Interviewer: The target is a dUTPase-like domain-containing protein from the Terrabacteria group: MLIDYWLVGEGSQPPERHQGAALDLKARLPGKGWRLVWGFARIPTGVALRIPEDAVVRLTGRSGNFLRGILVHDGLIETEFNGQEVCALIYCPWPRLIRHGQRIAQMWALPIDRQAFRESASPPEGLPPAKNGFGSTGI

The starting binder is a nanobody, numbered sequentially along its chain: EVQLVESGGGLVQAGGSLRLSCAASGSISNAELMGWYRQAPGKQRVVVASIIDDGSTSYSNSVKGRFTISRDNAKNTVYLQMNSLKPEDTAVYYCWLLFYNDSFYWGQGTQVTVSS

Folding the sequences together gives this model.
């Protein structure tokens, strides 16, 4: 499973990989400038995705930003968002400066099984006991 | 630890000017972000002016062209020059500083009252 990404919007910059599966997304701000955030904000990242039907992309915060009071809402990005610019939704409990090109979030891909869940009409047999083993009671 | 003390508030007629000062008890050279917000009775705070370490500034639309933020690192002071004052500018004005070490400080506020 492969996720295609491309850059969109003025001043967009490539995501960065350090180690592991995640890519660091960078803030894309008007005029390559800065923005004061105090409270909620939507921060464009300059990246669009093509996600295949067998995958999802998680968008998560970076721990250093969390300690600095830049709280990122965890996102689940699926096929209906293909071609749209990925945005980080953030909350800052006190004033924070967000600069163009700042690593604001990270994204990573997971394989999914769209058939993973089913409703059972009754509890499955053989669950760990409330009673002694199967077969001792003859079903 | 840094203490901030605002001054320069008062009563002024519409169309007048005031200059607010925010004196810091320590150096402001390491401030990443400095600013002024205001709060009128029964209303939420509004950030009116901000300045960052490279001297670039940002203003709310309601004050742009009338208010000017500045800083003097040698005096450890942040200023807000307020021109062409309107009755809707009436509020308590607070300065605040954010340092690179994530220390955040704010002052006690100074009252500005603009009469028509």
């Amino acid at each position: 499973m492969l996720i295609d990404y491309w850059l969109v919007g003025e001043g967009s910059q490539p995501p960065e990989r350090h180690q592991g599966a995640a890519l660091d997304l960078k803030a894309r701000l008007p005029g390559k400038g800065w923005r004061l955030v105090w409270g909620f904000a939507r921060i464009p990242t300059g990246v669009a995705l093509r996600i295949p039907e067998d995958a999802v992309v998680r968008l998560t915060g970076r721990s250093g930003n969390f300690l600095r009071g830049i709280l990122v809402h965890d996102g689940l990005i699926e096929t209906e968002f293909n071609g749209q610019e990925v945005c980080a939704l953030i909350y800052c409990p006190w004033p924070r400066l967000i600069r163009h090109g700042q690593r604001i979030a990270q994204m990573w891909a997971l394989p999914i099984d769209r058939q993973a869940f089913r409703e059972s009409a009754s509890p499955p047999e053989g669950l760990p006991p409330a009673k002694n083993g199967f077969g001792s009671t003859g079903i | 630890e840094v203490q901030l003390v605002e001054s320069g508030g008062g009563l002024v007629q519409a169309g007048g000017s005031l200059r607010l000062s925010c004196a810091a008890s320590g150096s402001i050279s390491n401030a990443e972000l400095m600013g002024w917000y205001r709060q009128a009775p029964g209303k939420q705070r509004v950030v009116v002016a901000s300045i960052i370490d490279d001297g670039s500034t940002s203003y709310s639309n309601s004050v742009k062209g009338r208010f000017t933020i500045s800083r003097d690192n040698a005096k450890n002071t942040v200023y807000l020059q307020m021109n062409s004052l309107k009755p809707e500018d009436t509020a308590v004005y607070y300065c605040w500083l954010l340092f690179y070490n994530d220390s955040f400080y704010w002052g006690q506020g100074t009252q500005v009252t603009v009469s028509s």

Designer: All structures and binding outcomes here are computational estimates, and none has been measured.

Interviewer: Would you expect E32->W in CDR1, with Y100->F in CDR3, to help the binder engage the target?

Designer: No, they should hinder engagement. Binder E32 forms a salt bridge with target R68 and rests against target L97, while Y100 has no steady contact. The mutant cannot be placed reliably on the target. Losing the charge may be responsible, but the edits come together, and we keep the starting template.

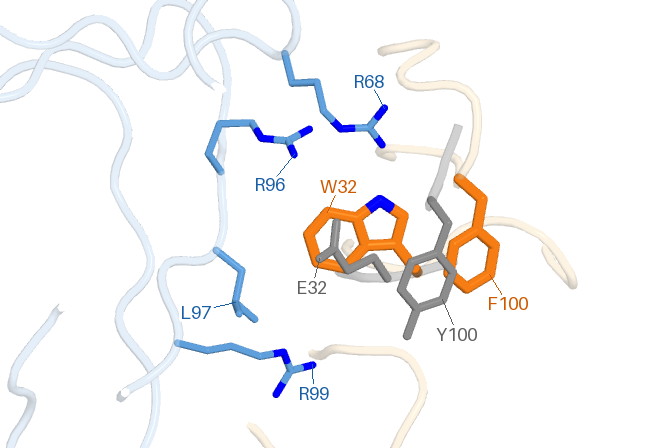
E32->W and Y100->F near target R68, R96, L97 and R99, with old side chains gray, new ones orange and target residues blue. In every panel, a dashed line is a polar contact in that particular model; the text goes by what most predictions agree on, which may be fewer bonds.

Interviewer: Does L98->M in CDR3 improve predicted binding?

Designer: No, it's roughly neutral. Methionine lies against target R96 as leucine does, and binder L33 gains contact with target P95. One hydrophobic side chain seems to stand in for the other, so the template stays.

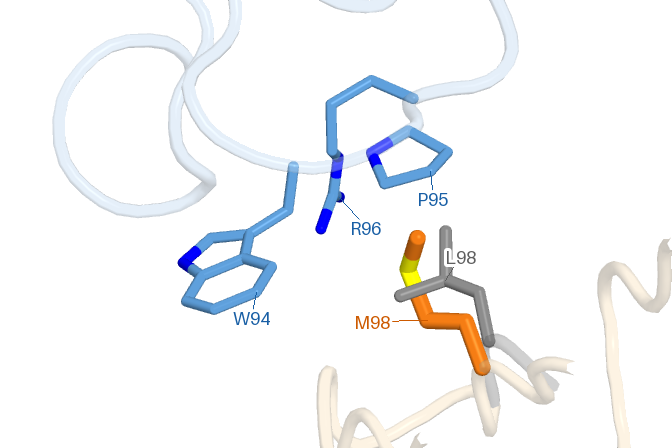
L98->M beside target W94, P95 and R96.

Interviewer: Does the L33->A mutant, in CDR1, show enhanced predicted affinity?

Designer: Yes, enhanced, and it becomes the template. Leucine contacts target L36 and L97, whereas alanine only grazes L36. Elsewhere, binder E32 gains a salt bridge to target R99 and binder F104 reaches target W38. Binder D102 trades its salt bridge with target R96 for a backbone hydrogen bond, and binder W96 loses target P95. Removing bulk may let the surrounding loops settle better.

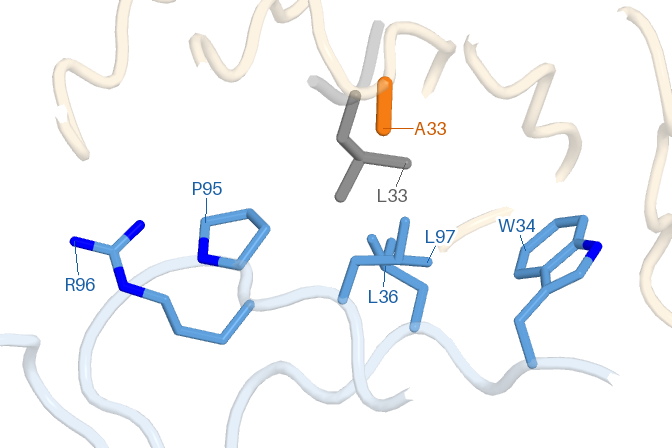
L33->A with target W34, L36, P95, R96 and L97.

Interviewer: How would you characterise the predicted outcome of L98->Q?

Designer: Impaired binding, so we keep leucine. Its contact with target R96 gives way to glutamine's light brush against P95, R96 and L97. Binder D102 regains its R96 salt bridge but loses its packing and backbone hydrogen bond there, and binder F104 leaves target W38. A polar amide probably suits arginine's hydrocarbon stem less well.

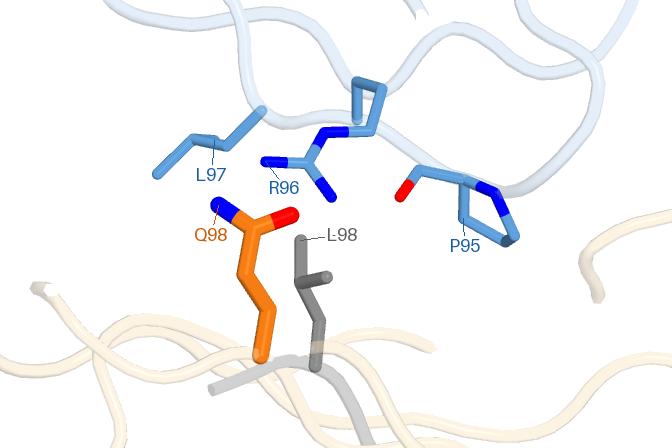
L98->Q beside target P95, R96 and L97.

Interviewer: Do I52->L in CDR2 and F104->L in CDR3 reduce predicted binding?

Designer: Yes, they reduce it, and neither is kept. Binder position 52 holds target W34 but loses L97, while position 104 holds target W94 and P95 but loses W38. The salt bridge from binder D53 to target R99 also goes, as does binder L98's contact with target R96. Side-chain shape may matter, though neither edit can be blamed alone.

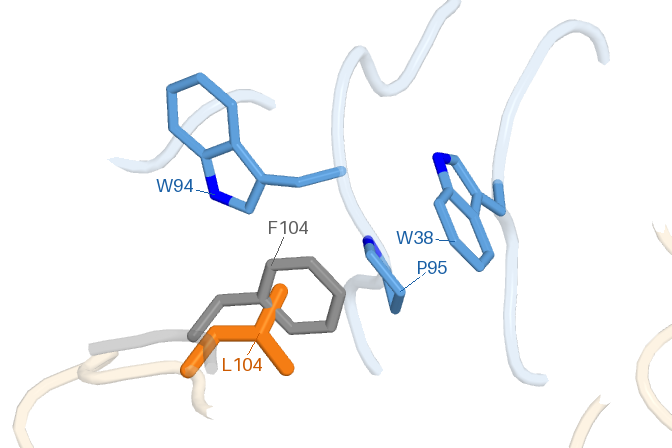
F104->L with target W38, W94 and P95.

Interviewer: Should D102->P with F104->K, both in CDR3, help engagement?

Designer: No, predicted engagement seems unaffected, and the template stands. Proline still touches target R68 but gives up aspartate's salt bridge there and its contacts with target R96. Lysine retains only target W94. New contacts may compensate: binder E32 switches from target R99 to R96, binder W96 regains target P95, and binder Y100 makes a backbone hydrogen bond with R68.

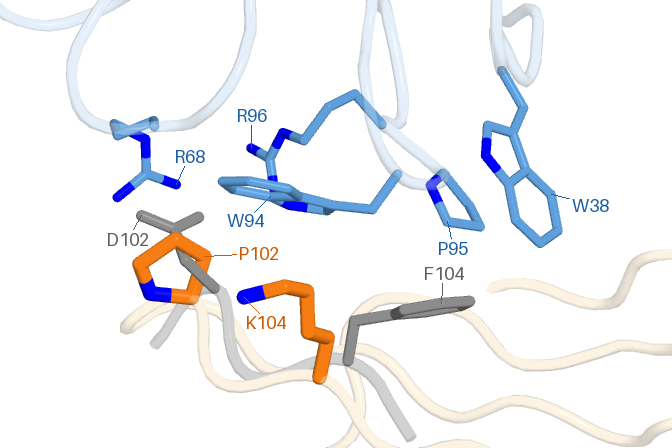
D102->P and F104->K with target W38, R68, W94, P95 and R96.

Interviewer: Does S58->E in CDR2 improve binding?

Designer: No, the prediction is about level, so serine stays. Both side chains sit against target W34, suggesting room for a longer, charged residue.

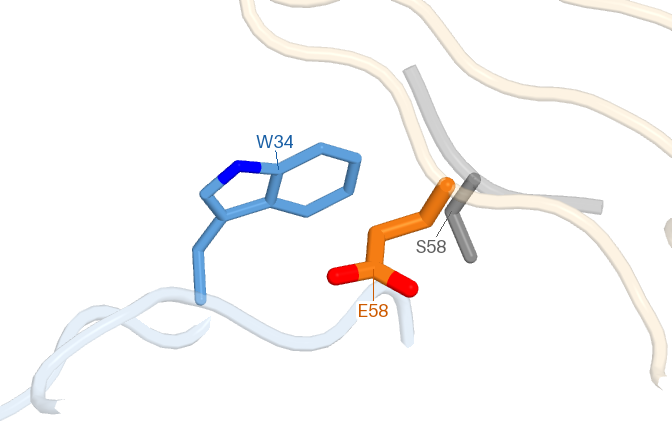
S58->E beside target W34.

Interviewer: Does the mutant with S58->F and D102->G show enhanced affinity?

Designer: No, predicted affinity is diminished, and we drop both. Phenylalanine contacts target W34 as serine does. Glycine keeps the backbone hydrogen bond to target R96, but loses the R68 salt bridge and the packing against both arginines. The proline mutant loses that bridge without a net penalty, so glycine's flexibility or the bulk at 58 may contribute.

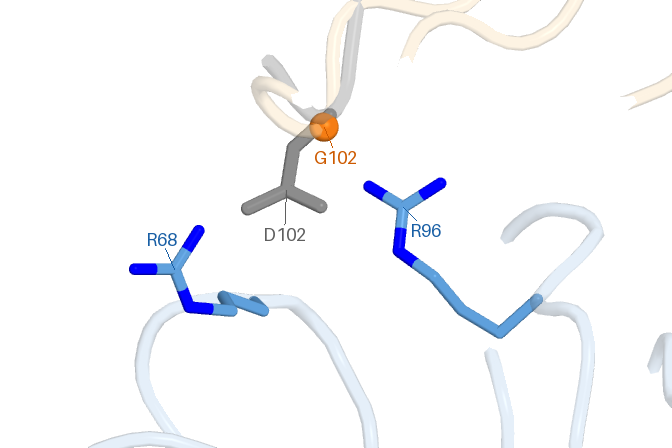
D102->G near target R68 and R96.

Interviewer: What outcome is predicted for L98->D?

Designer: Severely impaired binding, so the template is unchanged. Aspartate replaces leucine's packing with a salt bridge to target R96, and binder E32 and A33 gain contact with target R99 and L97, respectively. But as with glutamine, binder D102 loses its packing and backbone hydrogen bond with R96, and binder F104 loses target W38. I infer that position 98 needs hydrophobic contact more than an opposite charge.

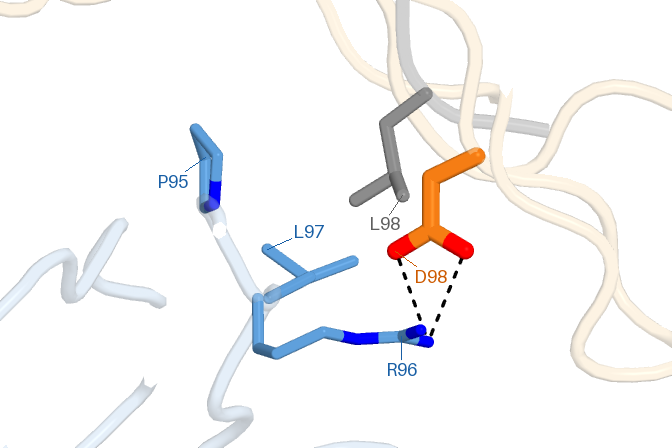
L98->D beside target P95, R96 and L97.

Interviewer: Does S56->N in CDR2 reduce binding?

Designer: Yes, it is predicted to, and serine remains. Serine hydrogen-bonds to target W34, while asparagine hardly reaches it. Polarity alone seems insufficient, perhaps because the bond depends on a short side chain's geometry.

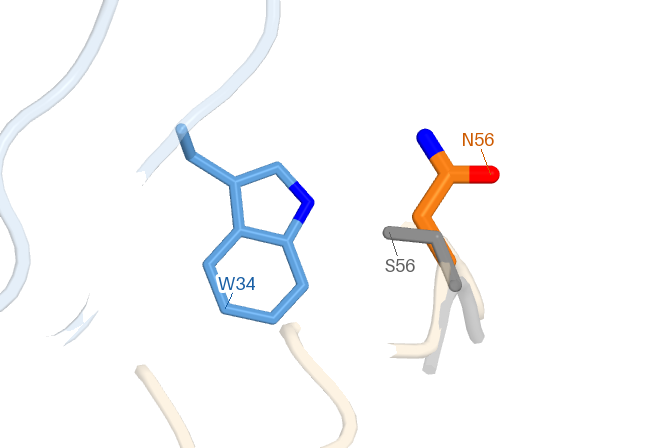
S56->N beside target W34.

Interviewer: Would you expect S58->D with F104->V to help?

Designer: Yes, they should help, and both enter the template. Aspartate keeps the contact with target W34. Valine retains target P95 but gives up phenylalanine's contacts with W38 and W94. These contacts don't explain the gain, and neither edit can take the credit alone.

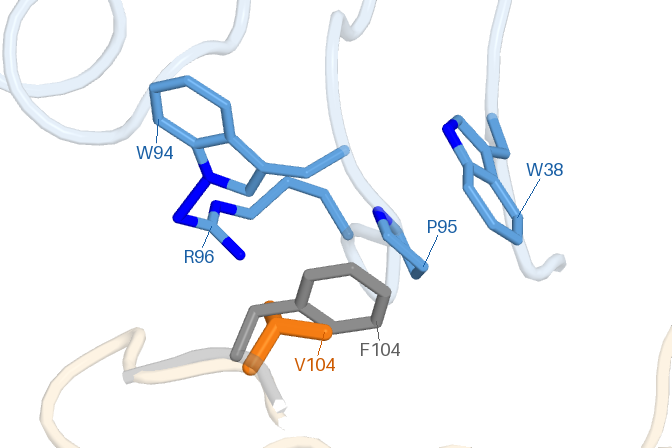
F104->V with target W38, W94, P95 and R96.

Interviewer: Does S56->I improve predicted binding?

Designer: No, it makes it far worse, and we discard it. Isoleucine cannot make serine's side-chain hydrogen bond to target W34, and the mutant has no dependable placement on the target. Together with asparagine, this suggests a need for a small hydroxyl.

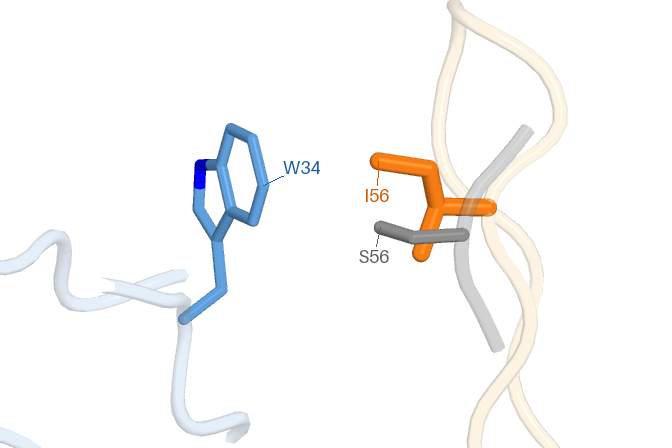
S56->I near target W34.

Interviewer: Do S50->Y in CDR2 and V104->W give enhanced predicted affinity?

Designer: No, diminished, so the template holds. Tyrosine keeps serine's contact with target W34, adds a hydrogen bond to it and reaches target L36. Tryptophan extends beyond target P95 to W38 and W94, and binder D102 regains its salt bridge to target R96. However, binder S56 now touches W34 without hydrogen-bonding to it. That loss, or crowding by either ring, may outweigh the additions.

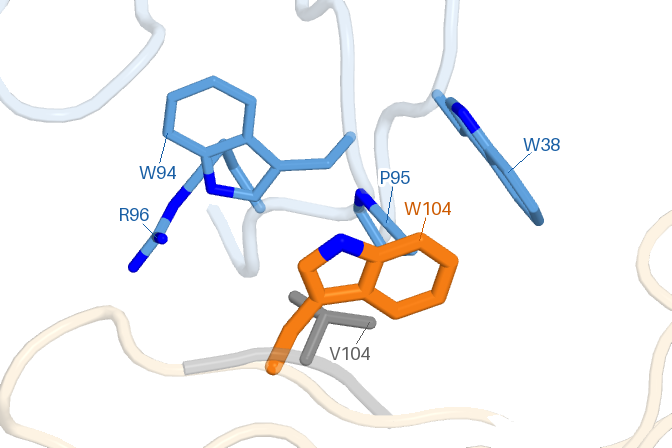
V104->W with target W38, W94, P95 and R96.

Interviewer: How would you characterise S50->T?

Designer: Improved predicted binding, and it joins the template. Serine contacts target W34, while threonine also reaches target L36. Its extra methyl group plausibly fills a small hydrophobic gap without disturbing the hydrogen bond from binder S56.

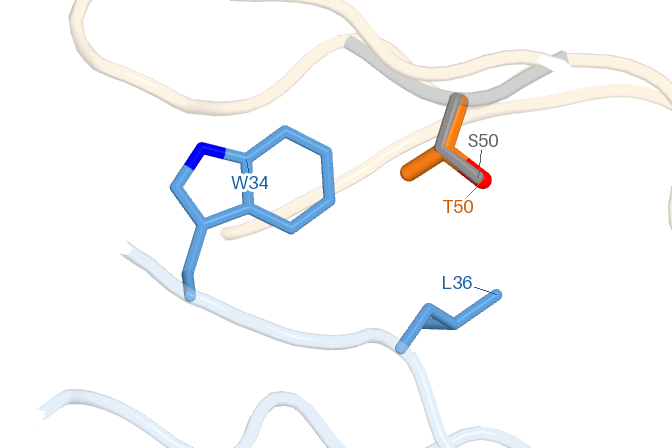
S50->T beside target W34 and L36.

Interviewer: Does D58->V reduce predicted binding?

Designer: Yes, it reduces it, so aspartate stays. Both touch target W34, so the contacts offer no explanation. With glutamate tolerated and phenylalanine part of a weaker mutant, this position may prefer polar side chains.

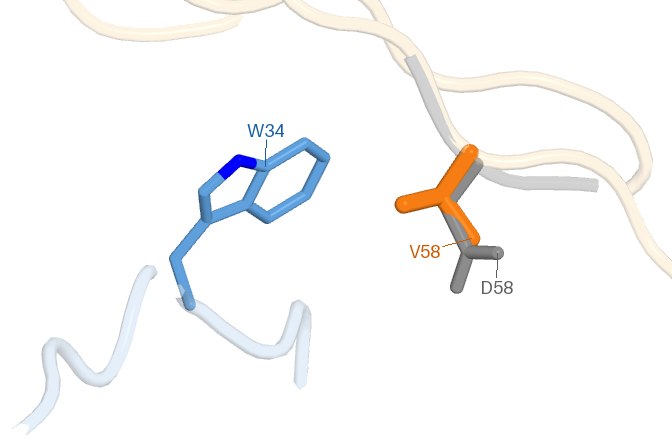
D58->V beside target W34.

Interviewer: Which design is best overall?

Designer: The one carrying L33->A, S50->T, S58->D and F104->V. It is predicted to bind far better than the start, with moderate confidence in the modelled interface.

Its sequence is: EVQLVESGGGLVQAGGSLRLSCAASGSISNAEAMGWYRQAPGKQRVVVATIIDDGSTDYSNSVKGRFTISRDNAKNTVYLQMNSLKPEDTAVYYCWLLFYNDSVYWGQGTQVTVSS

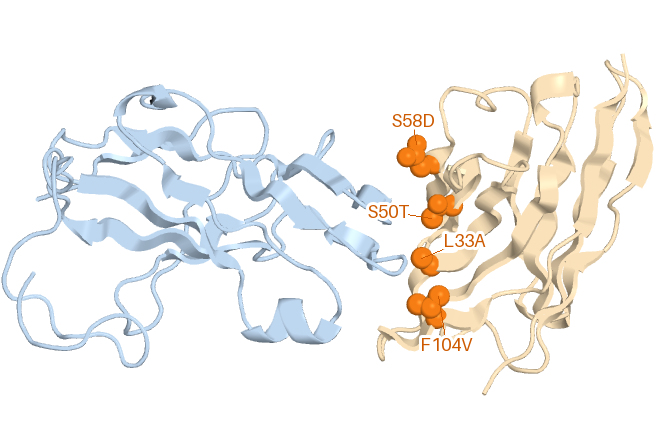
The whole final complex, with the target pale blue, the binder pale orange and side chains that differ from the start as orange spheres.

Interviewer: What does this target want from a binder?

Designer: The predictions favor a close fit around the target's strand residues W34, L36 and L97. On the binder, that means threonine at 50, a hydrogen-bonding serine at 56, a polar residue such as aspartate at 58 and a small alanine at 33, with I52 retained. Binder framework residues Y37, R45, V47 and W106 cover target loop residue W38, and binder W96 meets target L36 and P95, though no edit probes these positions. Valine suffices at binder 104, beside P95.

The target's arginines take acidic partners in the final model, with binder E32 and D53 at R99 and binder D102 at R68, although that last bridge appears replaceable. Against target R96, the predictions favor leucine or methionine at binder 98. They argue against glutamine or aspartate there, asparagine or isoleucine at 56, and valine at 58. Every mutant that introduces an aromatic ring also fares worse, though always with a pair of edits, so extra bulk deserves caution even when it adds contacts.